Side-chain changes in a nanobody against a regulator of ribonuclease activity B domain

A binder at this site had to cover a stretch of beta sheet, with its neighbouring helices and loops, where charged groups lay among nonpolar ones. Burying nonpolar surface is generally favourable, but taking water away from a charge is costly unless a partner replaces it. The target was a regulator of ribonuclease activity B domain-containing protein from Alphaproteobacteria, and the binder was a 123-residue nanobody.

Target sequence: MSLFEDNATILRKIESDGNDLGSPRSIDFCHIFPDKISADAFAQVAETEGFAIAVEEVERETNPWDVTVSKEMTPTCSAITDTEERLDALARSYQGRADGWGFFNV

Starting binder: EVQLVESGGRLVRTGGSLRLSCAASGFLSLRYALGWFRQAPGKEREVVAAISGFNGETWHADFVKGRFTISRDNAKNTVYLQMNSLKPEDTAVYYCAALKLVGTNADPNADYWGQGTQVTVSS

Predicted structure:
Amino acid sequence: MSLFEDNATILRKIESDGNDLGSPRSIDFCHIFPDKISADAFAQVAETEGFAIAVEEVERETNPWDVTVSKEMTPTCSAITDTEERLDALARSYQGRADGWGFFNV
Amino acid sequence: EVQLVESGGRLVRTGGSLRLSCAASGFLSLRYALGWFRQAPGKEREVVAAISGFNGETWHADFVKGRFTISRDNAKNTVYLQMNSLKPEDTAVYYCAALKLVGTNADPNADYWGQGTQVTVSS
Repeated sequence: MSLFEDNATILRKIESDGNDLGSPRSIDFCHIFPDKISADAFAQVAETEGFAIAVEEVERETNPWDVTVSKEMTPTCSAITDTEERLDALARSYQGRADGWGFFNV
Repeated sequence: EVQLVESGGRLVRTGGSLRLSCAASGFLSLRYALGWFRQAPGKEREVVAAISGFNGETWHADFVKGRFTISRDNAKNTVYLQMNSLKPEDTAVYYCAALKLVGTNADPNADYWGQGTQVTVSS
């Protein structure tokens, strides 16, 4: 299945569990990196593109640097998939990669 | 392991103010949001407010908007709930909890809750 189809399936499940997907909300896109320099470089670019950013070192042997970026959007399948793909490509140019997306279930 | 410990609950008069604290110990990734929940006698537990661990974004339930404010001090690994203009219907046990992302990175097995702190608002 394509990334779009995978995300559509996930979004249908989220909606069926009672979450409102019709209103804008902060969507978090997670990325992992091998070192702080790469993580910071990615975060700086994402920030210039309007994302709020957070950089954290975690207890993981491989790629121990997490960069989470977030932006308010209506959580449609196309908006999430387009954003996920663009951020993954950017992360890979800094030796990192995407590591999932989500938002808080409140 | 993560432990969440609430404090600050007590008896206050209608219209009064109170600040609750939730100290987190152990490792808690910034991917978690922390939140306050409450359960009044004979009622189901309901979410009051939440705050993102990584960017500090907040959410407040409609029934507390303008009266309660969640905040976080990352240096102390502590989350606060400032409660103003308290009403008798705010009487409940208040719980601190870690919330998780809903999406491709969801982890439904993580279940971090405090033991609760009693807030009583008198007429």

All structures here were computed, and every binding outcome is a prediction drawn from a modelled interface rather than a measurement. Each trial was compared with the working design, the best variant up to that point. Numbering runs sequentially along each chain, with no antibody scheme, and residues belong to the binder unless marked as the target's.

When introduced into the starting binder, R31->Y was predicted to impair binding. In CDR1, R31 had formed salt bridges with target D66 and D99 and rested against target C30, despite the like charge of target R60 nearby. Tyrosine could not be placed reliably, but losing the positive charge was a plausible cause. Arginine stayed.

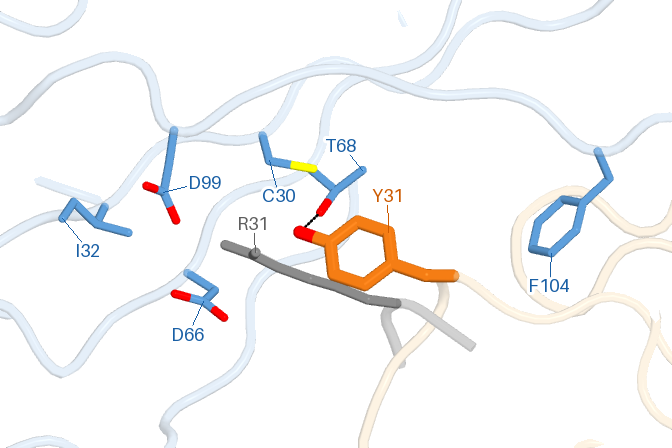
R31->Y near target C30, D66 and D99, with the old side chain in gray, the new one in orange and target residues in blue. These views use one predicted model apiece and draw its polar contacts as dashes; some don't hold up in repeat predictions, and the text doesn't count them.

The R31->N variant was expected to bind far less tightly than the working design. Its modelled arrangement was too uncertain to interpret. Asparagine is polar but short and neutral, so it presumably could not replace arginine's reach to the target aspartates. It was dropped.

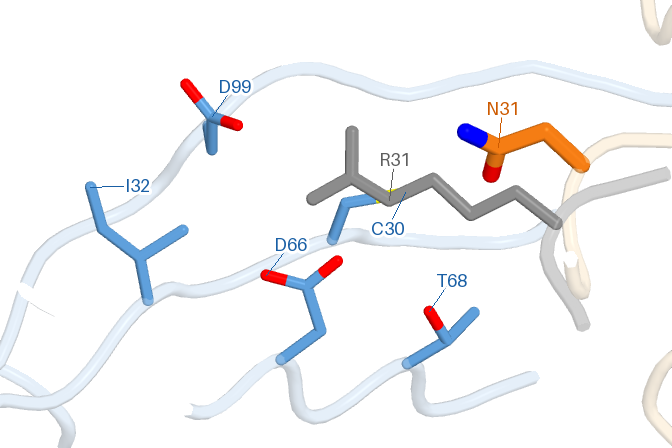
R31->N with target C30, I32, D66 and D99.

The R31->I form gripped the target far less tightly in the prediction and was also discarded. Again no dependable geometry emerged. Isoleucine offers nonpolar surface but cannot form salt bridges, a deficit shared by all the replacements tried here and the likeliest reason for their results.

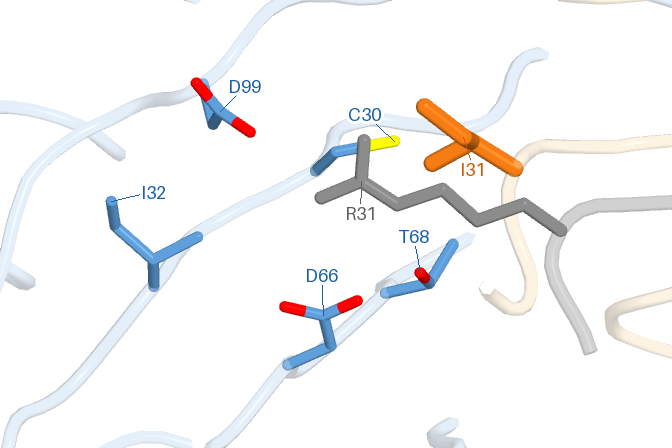
R31->I with target C30, D66, T68 and D99.

S29->D, also within CDR1, was predicted to disfavor binding. Serine had only grazed target E56, and the position of the aspartate remained unresolved. A larger, more strongly hydrated group may have been hard to accommodate at this acidic edge of the site. Serine was kept.

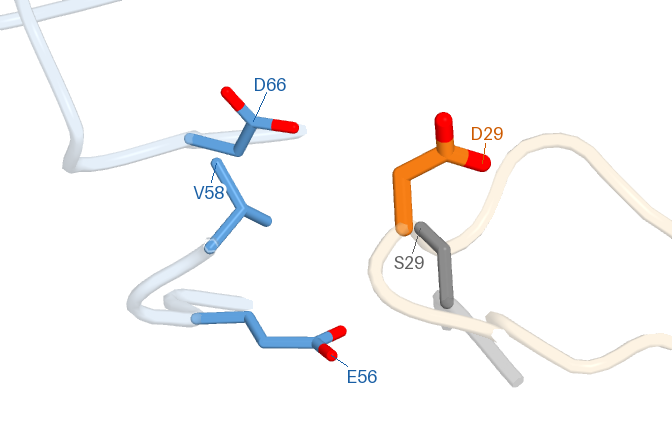
S29->D beside target E56, V58 and D66.

After F54->V, the computed affinity was higher. In CDR2, the phenylalanine had spread across target D28, A54, T68 and S70, whereas valine touched just target A54 and T68. In CDR3, V102 gained packing against target F103, and N105 against target W101. The smaller side chain may have let the binder settle better onto the sheet. The mutation entered the working design.

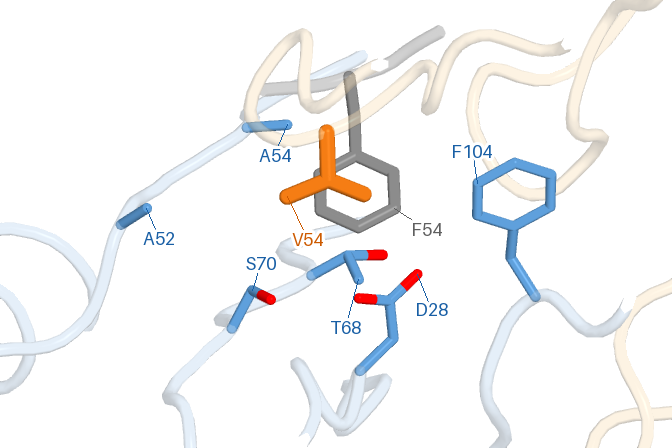
F54->V with target D28, A54, T68 and S70.

With A33->S, predicted binding suffered. This CDR1 position lay against target F104 both before and after, so the contacts alone did not explain the loss. A hydroxyl beside an aromatic ring may have given up water without finding a hydrogen-bond partner. Alanine remained.

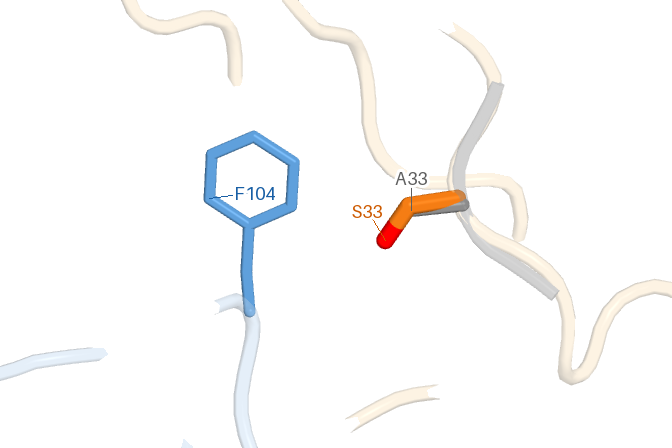
A33->S next to target F104.

Introducing V102->S impaired modelled binding. Serine preserved this CDR3 residue's main-chain hydrogen bond with target F103 and its contact with target I14, and it added a hydrogen bond to target N105. However, valine's packing against target F103 disappeared. The polar gain apparently did not repay the lost nonpolar contact, and valine was retained.

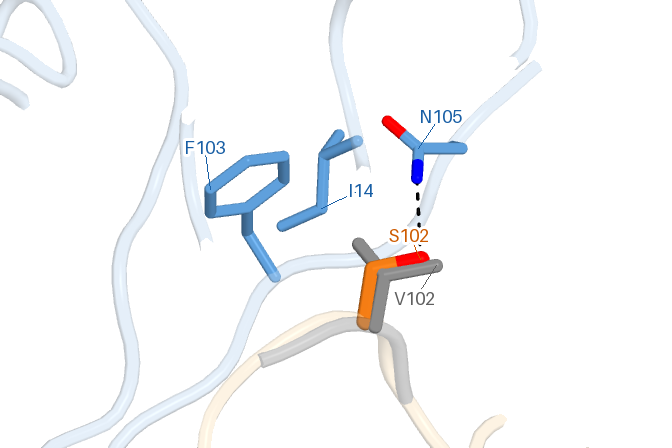
V102->S among target I14, F103 and N105.

The S29->H variant was expected to bind less tightly than the working design, in which serine now hydrogen-bonded to target E56. Histidine instead leaned on target V58 and hydrogen-bonded to target D66. Elsewhere, V54 lost contact with target A54, and N105 its packing on target W101. Fitting the ring may have shifted the binder, and the mutation was set aside.

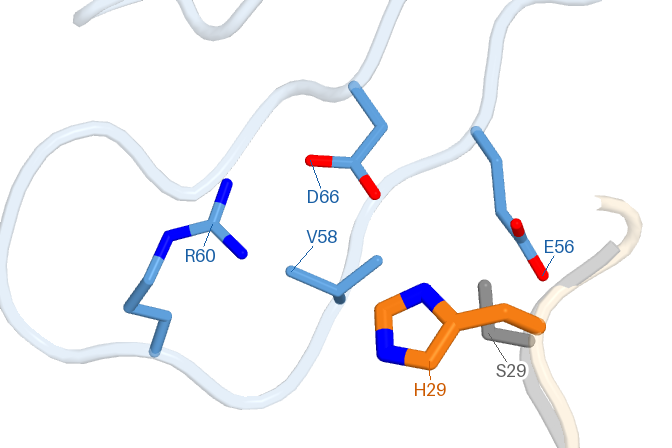
S29->H with target E56, V58, R60 and D66.

The T104->K form was predicted to grip the target more tightly. In CDR3, lysine kept threonine's packing against target I10 and W101 and the main-chain pairing with that tryptophan, though not the other hydrogen bonds to it. It added contact with target G100 and a salt bridge to target E84 on a helix. The binder's N105 lost its contacts with target G100 and W101, but the new charge pair probably outweighed these losses. Lysine was carried forward.

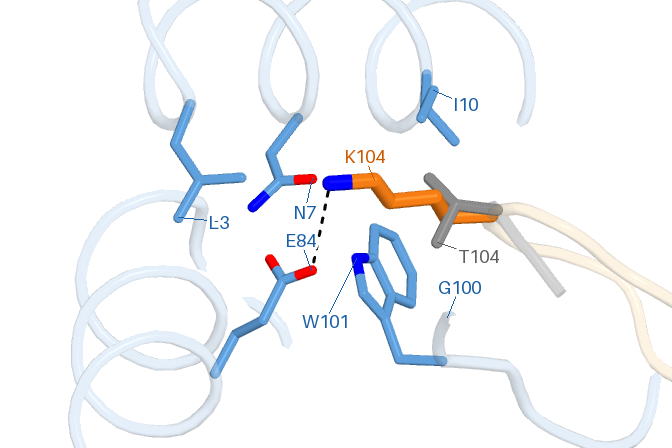
T104->K with target N7, I10, E84, G100 and W101.

L101->M, within CDR3, favored binding in the model and was adopted. Both side chains lay along target G102, F103 and F104, but methionine exchanged contact with target D28 for target C30 and W101. Its flexible, unbranched chain may have followed this largely nonpolar surface more closely. Meanwhile V54 picked up target I53, and N55 lost a hydrogen bond to target S26.

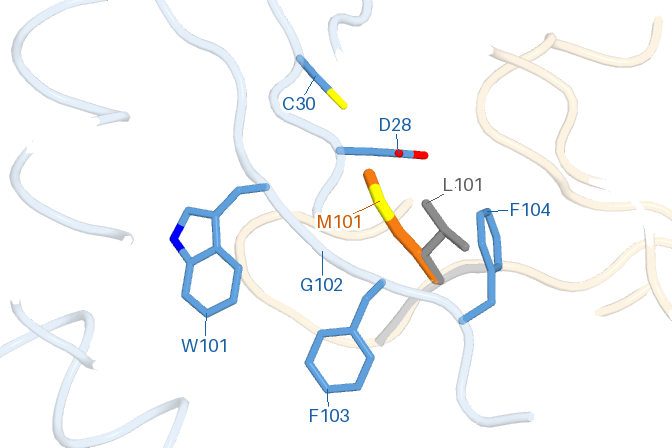
L101->M with target D28, C30 and W101 through F104.

After L30->K, predicted affinity was about the same. Lysine preserved this CDR1 position's packing and backbone hydrogen bond with target E56, while also touching target A54 and hydrogen-bonding to the backbone of target V55. V54, however, lost contact with target I53. The changes seemed to bring no net benefit, so leucine stayed.

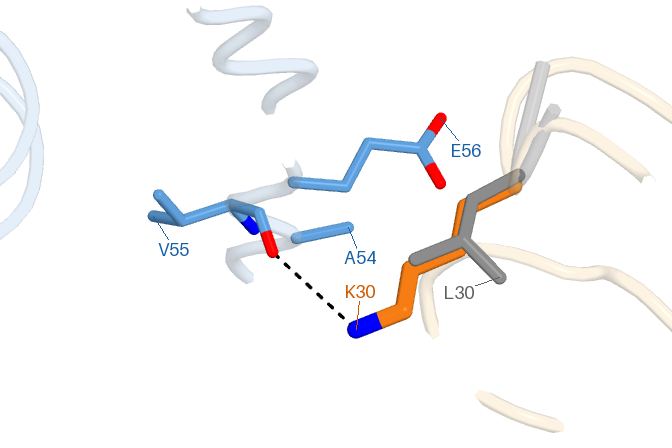
L30->K alongside target A54, V55 and E56.

With A50->P, computed binding suffered greatly. Alanine in CDR2 had scarcely reached target V106, and proline packed against it, so the contacts did not account for the result. Proline restricts the backbone and lacks an amide hydrogen, which may have disturbed the strand supporting the loop. It was rejected.

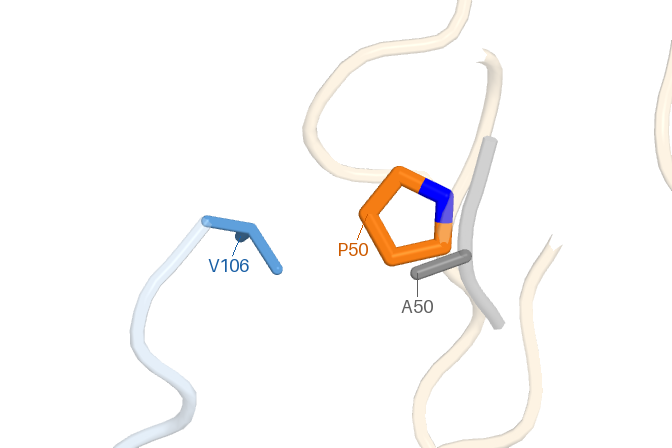
A50->P next to target V106.

When introduced together, G53->Q/D107->E improved predicted binding. Position 53 in CDR2 only brushed target A54 before and after. In CDR3, D107 had no steady partner, and E107 just reached target R60. Elsewhere, N55 regained its hydrogen bond to target S26, and M101 traded contact with target F103 for target D28. Loop adjustment or weak charge attraction might have helped, but neither mutation could be credited alone. Both joined the working design.

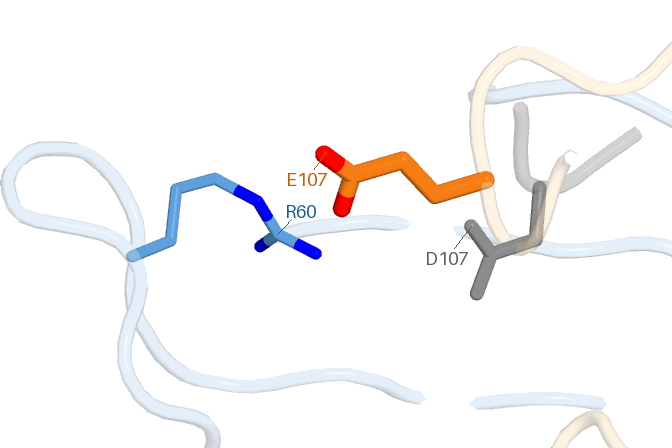
D107->E near target R60.

The S29->K variant was expected to bind less tightly than the working design and was not kept. Serine's glancing contact with target E56 became a backbone hydrogen bond, but lysine formed no salt bridge. L30 gained packing on target A54 and V55, and V102 on target F103, while V54 lost target A54. Since acidic, aromatic and basic replacements all fared worse, size seemed a better explanation than charge.

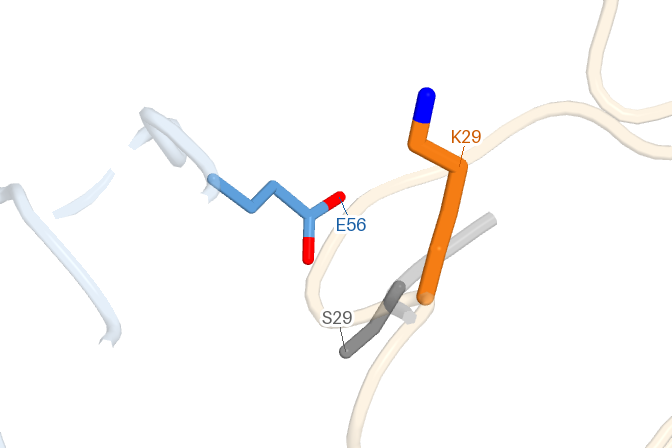
S29->K beside target E56.

The F27->I form gripped the target less tightly in the model. The CDR1 phenylalanine had rested on target E56 and V58, whereas isoleucine merely skimmed target E56 and E57. L30 lost its backbone hydrogen bond to target E56, although it gained packing on target A54 and T68, and R31 added a hydrogen bond to the backbone of target D99. The broad ring probably helped seat the loop, and it was retained.

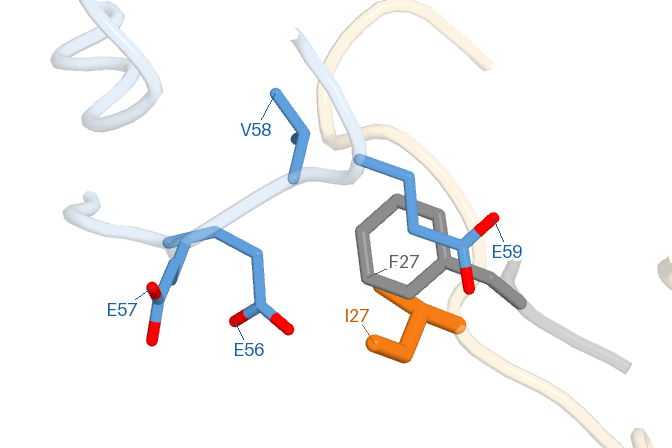
F27->I with target E56, E57, V58 and E59.

L30->H had a roughly neutral influence on predicted binding. Histidine kept leucine's packing and backbone hydrogen bond with target E56, and added a side-chain hydrogen bond to it and contact with target A54. As with lysine, the extra contacts made little difference, suggesting that the backbone mattered more here than the side chain. Leucine remained.

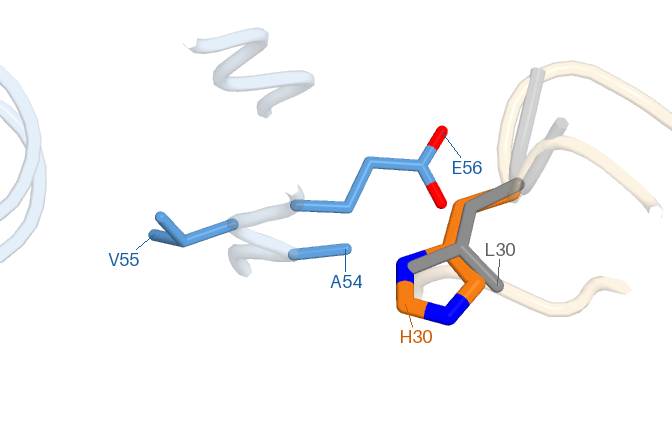
L30->H alongside target A54, V55 and E56.

The best design overall carried G53->Q/F54->V/L101->M/T104->K/D107->E. It was predicted to bind far better than the start, and its interface was modelled with confidence.

Final binder: EVQLVESGGRLVRTGGSLRLSCAASGFLSLRYALGWFRQAPGKEREVVAAISQVNGETWHADFVKGRFTISRDNAKNTVYLQMNSLKPEDTAVYYCAALKMVGKNAEPNADYWGQGTQVTVSS

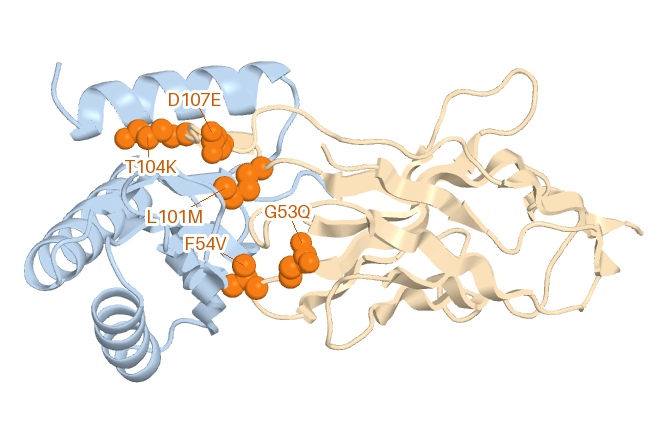
The whole final complex, with the target in pale blue, the binder in pale orange and side chains that differ from the start as orange spheres.

The predictions favored a CDR3 that paired its backbone with target W101 and F103 and carried side chains suited to the surroundings. These were a flexible, nonpolar methionine at 101, a nonpolar valine at 102 beside target I14, and a long, positive lysine at 104, which reached target E84 and, in the final model, target N7. In CDR2, a compact valine at 54 suited the sheet better than phenylalanine. N55 and E57 hydrogen-bonded to target S26 and W59 covered target V106, though these positions were never varied. Q53 and E107 were supported only as a pair.

In CDR1, the predictions favored arginine at 31 for target D66 and D99, an aromatic ring at 27, a small serine at 29 and alanine at 33 against target F104, while position 30 tolerated lysine or histidine. They argued against removing the charge at 31, enlarging 29, placing proline at 50, or putting serine into the nonpolar contacts at 33 and 102.